# Substitutions in a minibinder directed at a bacterial C_GCAxxG_C_C family protein

Sequence of the target, a bacterial C_GCAxxG_C_C family protein: MGKADSAVSLFKKGLNCAQSLLLVYGTELGMDNETALRIATAFGSGMGKMGETCGAVTGAFMIIGLRHGTAHSKDRRSKSRTYELVERFVEKFKARNNTIVCRELVGADMGTPGVGRIIMQKCPKYVHDSAELIEEILEIQAGETVSGQEQLHVPVKGHK

Sequence of the starting binder: SRADILVVSAEFGYWWLERELRKGTQPEVTRRAMRAIRRFLAGESVETARQAVETLEGLLQTEGLAPYLRAVIEDLVETLQEFAA

The two are predicted to dock like this:
């Protein structure tokens, strides 16, 4: 079973979009399960149910940051690379879905009675789309590293 | 599963009731609705769903019920009736 399908399955079991993605992809990048679930909690339903940026999108941002980000404030190259990949993700996500805004993707304000049903009907697609784009972006960087003669090691924070 | 979806839907309704309570919207009605849903969410059973429906249907008879509260409560009744079906 593919990782994208696993993320969708987790979403259907009650995790929010960001939690589902971070649990599948973030833990492979060294994040422990509890931290992934706790950090991602805030991003559900367009960040705390506000209907703003979709949790499938913000989850991807966190995963891109885990892979390409930096813990060093003066590492300007890693910051620039991370921002470039975020922009590429957003462009590709918008090409598929027109927007990154939760209430627009769902077609309803988060306070609309019955919106939970609409979310469960529509958002599995957005989780799946995000997972595919995450995999594409991570693979593009891995391929470029191999063929470009530059090797970057993702800073892996200790866990436990 | 379909039951998991209906539980998520009830959770959404609960959170909107909680927001209405914070705004002061008919607090006694809102608290009773929230209590009924909280019991369902804790047990996730046909019995607690049916008990919640009875309470919520009673609350729908409230004179002057705020339109938004009515809409949320009506959706919760439909959700819980489907859960208990």
């Amino acid at each position: 079973m593919g990782k994208a399908d696993s993320a969708v399955s987790l979403f259907k079991k009650g995790l929010n979009c960001a939690q589902s993605l971070l649990l599948v992809y973030g833990t492979e990048l060294g994040m422990d399960n509890e931290t992934a679930l706790r950090i991602a909690t805030a991003f559900g339903s367009g960040m705390g149910k506000m209907g703003e940026t979709c949790g499938a999108v913000t989850g991807a941002f966190m995963i891109i940051g885990l892979r390409h980000g930096t813990a060093h404030s003066k590492d300007r190259r890693s910051k620039s690379r991370t921002y470039e990949l975020v922009e590429r993700f957003v462009e590709k996500f918008k090409a598929r879905n027109n927007t990154i805004v939760c209430r627009e993707l769902v077609g309803a304000d988060m306070g609309t009675p019955g919106v939970g049903r609409i979310i469960m009907q529509k958002c599995p697609k957005y989780v799946h789309d995000s997972a595919e784009l995450i995999e594409e972006i991570l693979e593009i960087q891995a391929g470029e590293t191999v063929s470009g003669q530059e090797q970057l090691h993702v800073p892996v924070k200790g866990h436990k | 599963s379909r039951a998991d979806i209906l539980v998520v839907s009830a959770e959404f309704g609960y959170w909107w009731l909680e927001r209405e309570l914070r705004k002061g919207t008919q607090p006694e009605v809102t608290r009773r609705a929230m209590r009924a849903i909280r019991r369902f969410l804790a047990g996730e059973s046909v019995e607690t769903a049916r008990q919640a429906v009875e309470t919520l249907e009673g609350l729908l008879q409230t004179e002057g019920l705020a339109p938004y509260l009515r809409a949320v409560i009506e959706d919760l009744v439909e959700t819980l009736q489907e859960f208990a079906a």

None of these binders was made or tested, and all structures and binding effects are predictions.

## V8Y and W16T

The V8Y/W16T candidate was predicted to outperform its parent, the starting design, and replaced it. In binder helix 1, V8 had reached only target M120, whereas tyrosine also covered G116 and I119. T16 gave up tryptophan's contacts with target K49 and G111 and its hydrogen bond to the M110 backbone, although binder F12 now met M110. The added aromatic surface may have outweighed these losses, but neither substitution was examined alone.

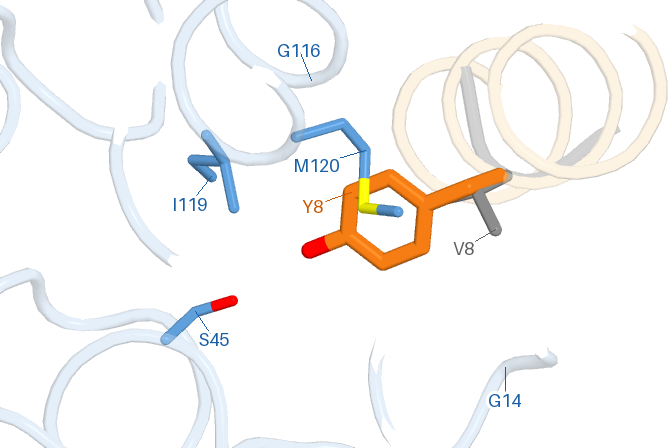
V8Y near target G116, I119 and M120, with the old side chain gray, the new one orange and target residues blue. Throughout, dashed lines are the polar contacts of just the one model drawn; some don't hold up in repeat predictions, and the text doesn't count them.

## Y68A and E82Y

With Y68A and E82Y in helix 4, the binder was expected to bind far worse, and it could not be placed reliably. Y68 had rested on target P113 and hydrogen-bonded to the G111 backbone, roles that alanine cannot fill. E82 had only grazed target R117, making the loss of Y68 the likelier cause.

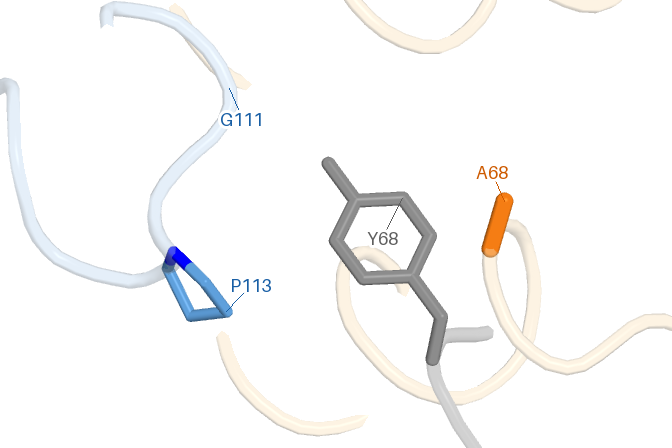
Y68A with target G111 and P113.

## L6I and D75Y

Combining L6I and D75Y also gave a far poorer prediction. L6, in helix 1, had been marginal to target R117, but D75, in helix 4, had lain against P113 and hydrogen-bonded to the G114 backbone. A tyrosine may have crowded this target loop, although no dependable binding geometry emerged to confirm it.

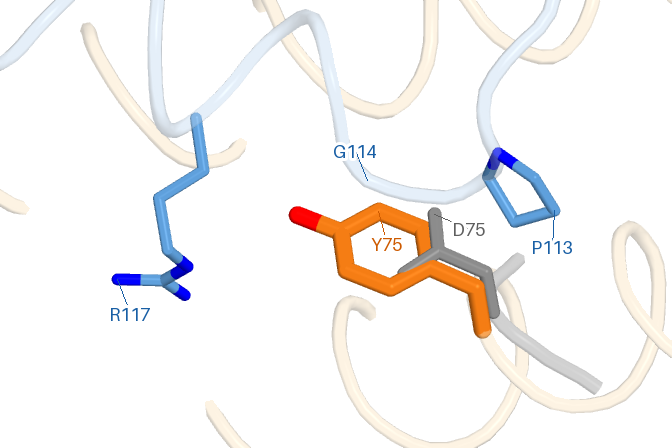
D75Y beside target P113, G114 and R117.

## F12L

With F12L, computed binding deteriorated sharply and the binder's position became uncertain. From helix 1, F12 had contacted target S45, K49, M110, V115, G116 and I119. Leucine is also hydrophobic, so this single substitution suggested that the site needed the size or flat face of an aromatic ring.

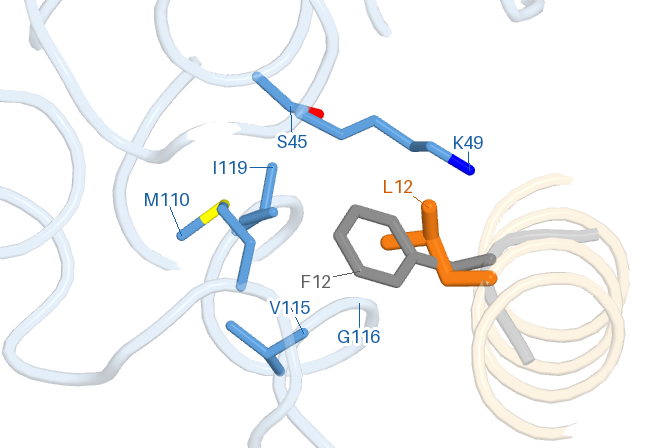
F12L among target S45, K49, M110, V115, G116 and I119.

## D4S

For D4S, the predicted strength of binding persisted, and the parent was retained. D4, in helix 1, had only brushed target K12 and K13, and serine still brushed K12. Binder R19 came near the like-charged target K49. The peripheral acid apparently contributed little.

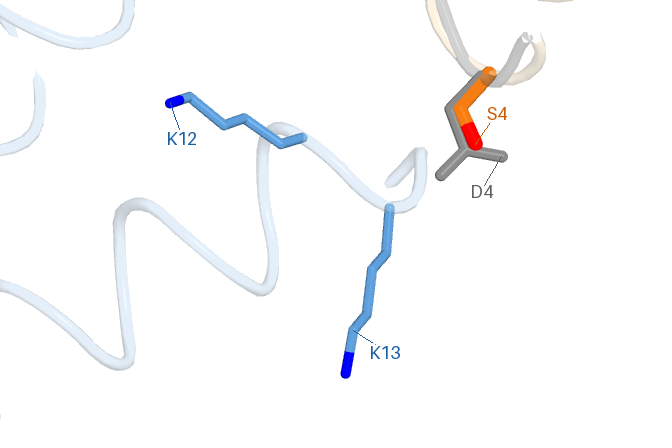
D4S near target K12 and K13.

## S9D

Modelled binding by S9D surpassed that of the parent, and the substitution was carried forward. S9, in helix 1, had hydrogen-bonded to the target R117 backbone. Aspartate kept that bond, added one to the G116 backbone, contacted G114 and formed a salt bridge with R117. A carboxylate probably suited this spot because the start of a target helix exposes backbone NH groups. Binder T16 also gained a hydrogen bond to target K49.

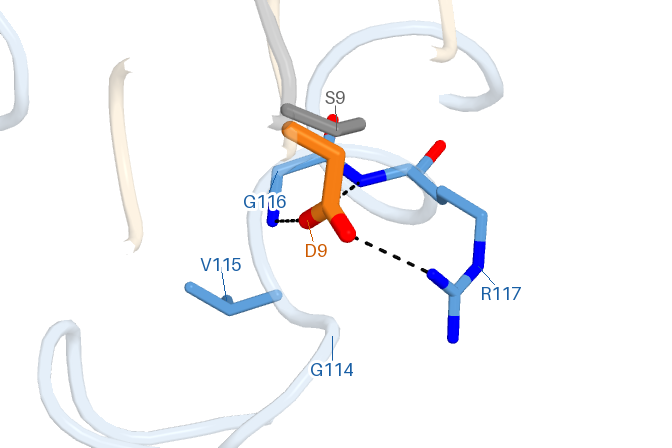
S9D with target G114, V115, G116 and R117.

## Y8R and D75E

The Y8R/D75E candidate was predicted to underperform the parent by a wide margin and found no reliable placement. Arginine put a charge where Y8 had covered target G116, I119 and M120. Glutamate lengthened a side chain that had fitted against target P113 and G114 while pairing with R117. Either change could have been responsible.

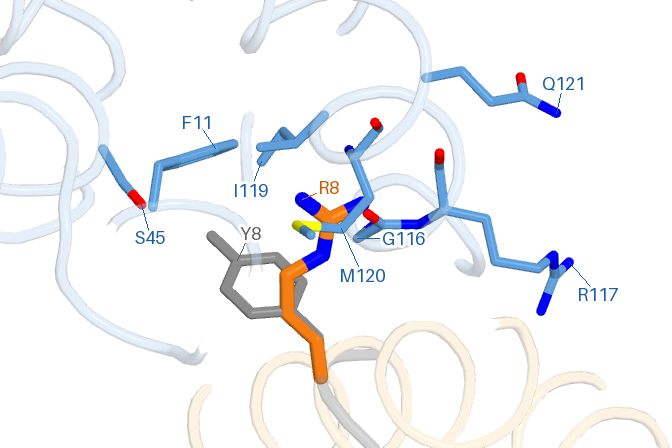
Y8R, laid onto the earlier design's pose, near target G116, R117, I119 and M120.

## T16L and D75N

Once T16L and D75N were made, the binder was expected to bind better, and it became the parent. L16 exchanged threonine's hydrogen bond to target K49 for contact with G111. N75 stayed against target P113 but lost the G114 hydrogen bond and R117 salt bridge. Meanwhile, binder E82 paired with R117, Y68 regained P113, and R19 no longer lay near K49. These rearrangements may have compensated, but the gain could not be assigned to either substitution.

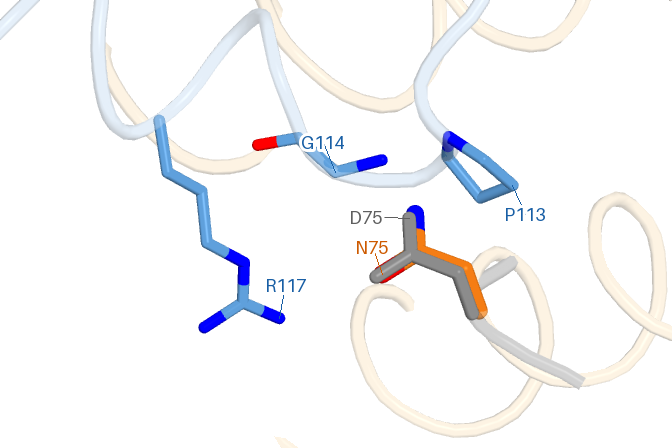
D75N beside target P113, G114 and R117.

## Y8V and N75Y

With Y8V and N75Y in place, predicted binding was far weaker and the docking geometry unresolved. Valine removed the ring that had spanned target G116, I119 and M120, while tyrosine added bulk beside P113. Both candidates carrying Y75 fared badly, consistent with limited room, though each contained another substitution.

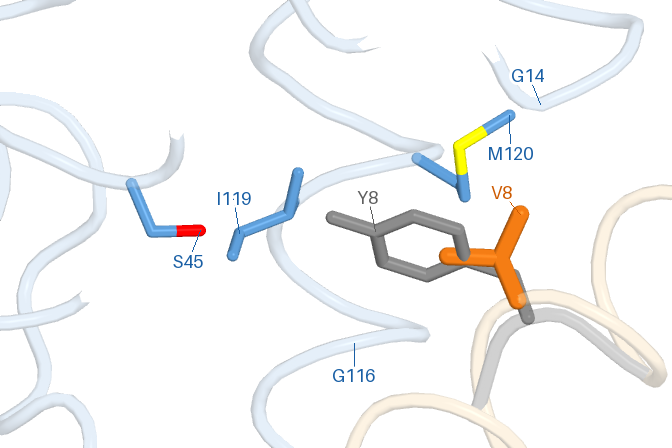
Y8V near target G116, I119 and M120.

## R19K

Under R19K, computed binding deteriorated relative to the parent. R19, in helix 1, had made only glancing contact with target G111, and lysine kept no consistent contact. With the charge conserved, so small a difference did not explain the decline.

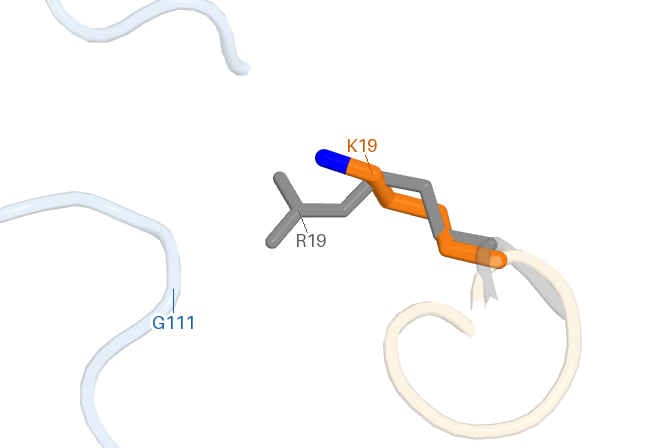
R19K with target G111.

## D9E and F12W

For D9E with F12W, the predicted strength of binding grew, and both were adopted. E9 lost the salt bridge to target R117 but hydrogen-bonded to the backbone of G114 as well as G116 and R117. W12 kept the phenylalanine's contacts, reached target S45 and donated a hydrogen bond to the M110 backbone. Longer reach and a larger ring may both have helped, but their effects were not separated.

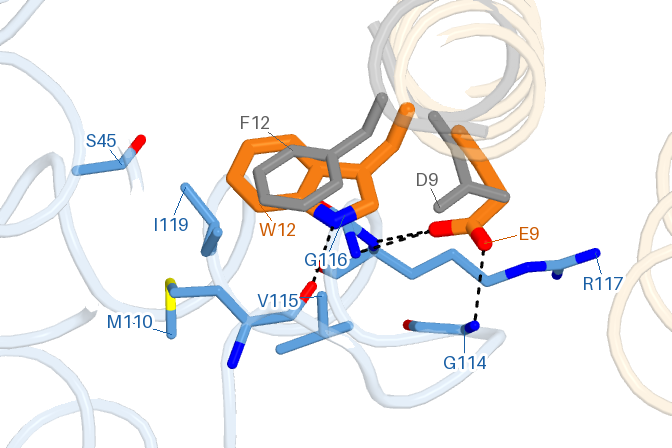
F12W and D9E with target S45, M110, G114, G116, R117 and I119.

## I5Y and Y8K

Modelled binding by the I5Y/Y8K candidate trailed far behind that of the parent. In helix 1, Y5 gained a hydrogen bond to the target M120 backbone but lost isoleucine's contact with R117. K8 retained only M120, leaving G116 and I119. The new bond seemingly could not offset the lost nonpolar coverage.

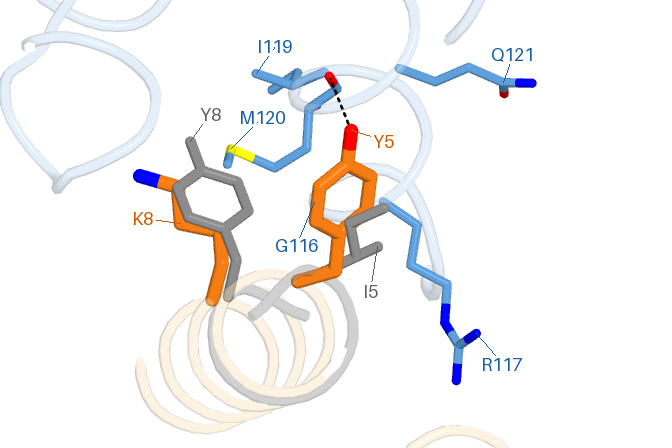
Y8K and I5Y near target G116, R117, I119 and M120.

## A71S and E82D

Predicted binding by the A71S/E82D candidate paralleled that of the parent, which was kept. In helix 4, serine only skimmed target P113, as alanine had, and the shorter D82 preserved the salt bridge to R117. Both positions appeared to tolerate conservative changes.

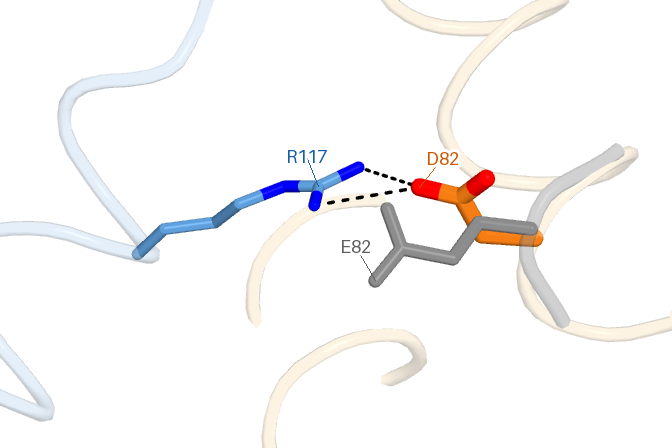
E82D with target R117.

## V72F and E78D

With V72F and E78D in helix 4, the binder was expected to bind far worse. F72 pressed against target P113, which valine had scarcely reached, but binder Y68 lost both its P113 contact and its hydrogen bond to G111. Either acid at position 78 remained marginal to target R117. The new ring therefore probably displaced a more useful one.

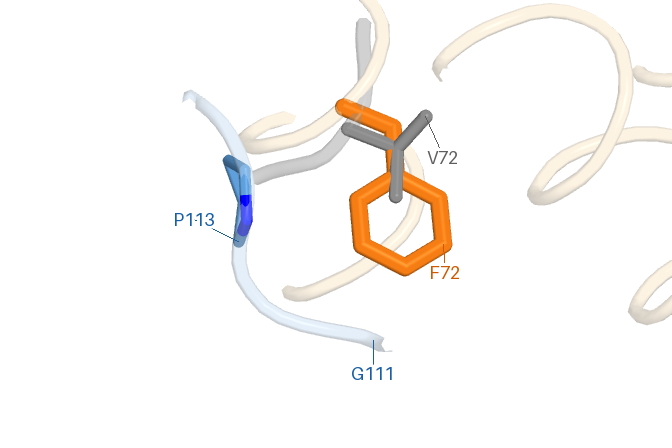
V72F near target G111 and P113.

## L16M

L16M improved predicted binding and was accepted. Leucine had contacted only target G111, whereas methionine extended along G111, T112 and P113. Binder W15 gained contact with target M110 and Y68 with G111, although W12 lost its hydrogen bond to M110. The flexible, unbranched side chain probably followed the loop more closely.

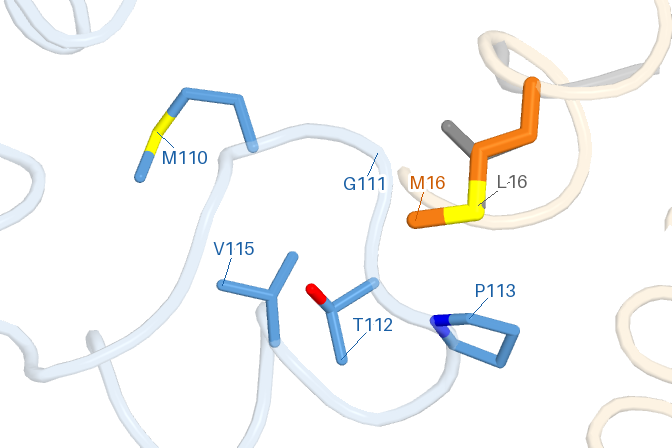
L16M with target M110, G111, T112, P113 and V115.

## The final design and the target's preferences

The L16M candidate was the best overall, with a confidently modelled interface and far better predicted binding than the start. It carried the net substitutions V8Y, S9E, F12W, W16M and D75N.

Final sequence: SRADILVYEAEWGYWMLERELRKGTQPEVTRRAMRAIRRFLAGESVETARQAVETLEGLLQTEGLAPYLRAVIENLVETLQEFAA

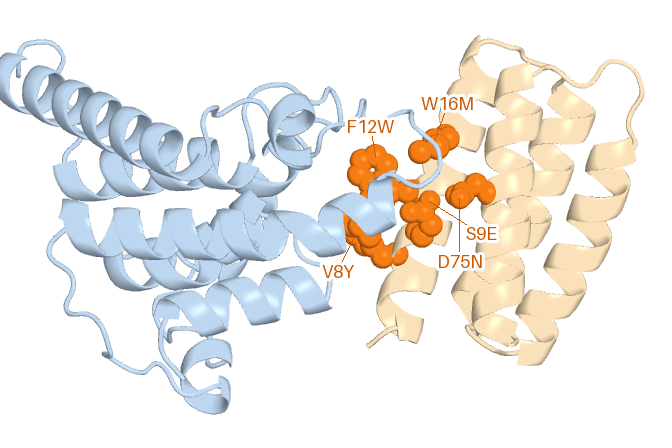
The final complex, with the target pale blue, the binder pale orange and side chains differing from the start as orange spheres.

The predictions favored a binder whose helices 1 and 4 enclosed the target segment from M110 to M120. On helix 1, they favored a large aromatic at position 12, tyrosine at 8 over target G116, I119 and M120, and an acid at 9 facing the backbone from G114 to R117. Methionine at 16 suited the target loop, flanked by W15 against target K49 and M110, while I5 covered R117 and M120. On helix 4, the preferred arrangement had Y68 against target G111 and P113, a compact polar residue at 75, and T79 and an acid at 82 engaging R117.

The predictions disfavored leucine at binder position 12 and lysine at 19. With less certainty, because the substitutions came in pairs, they also argued against small or positively charged residues at 8, removal of the Y68 ring, and added bulk at 72 or 75.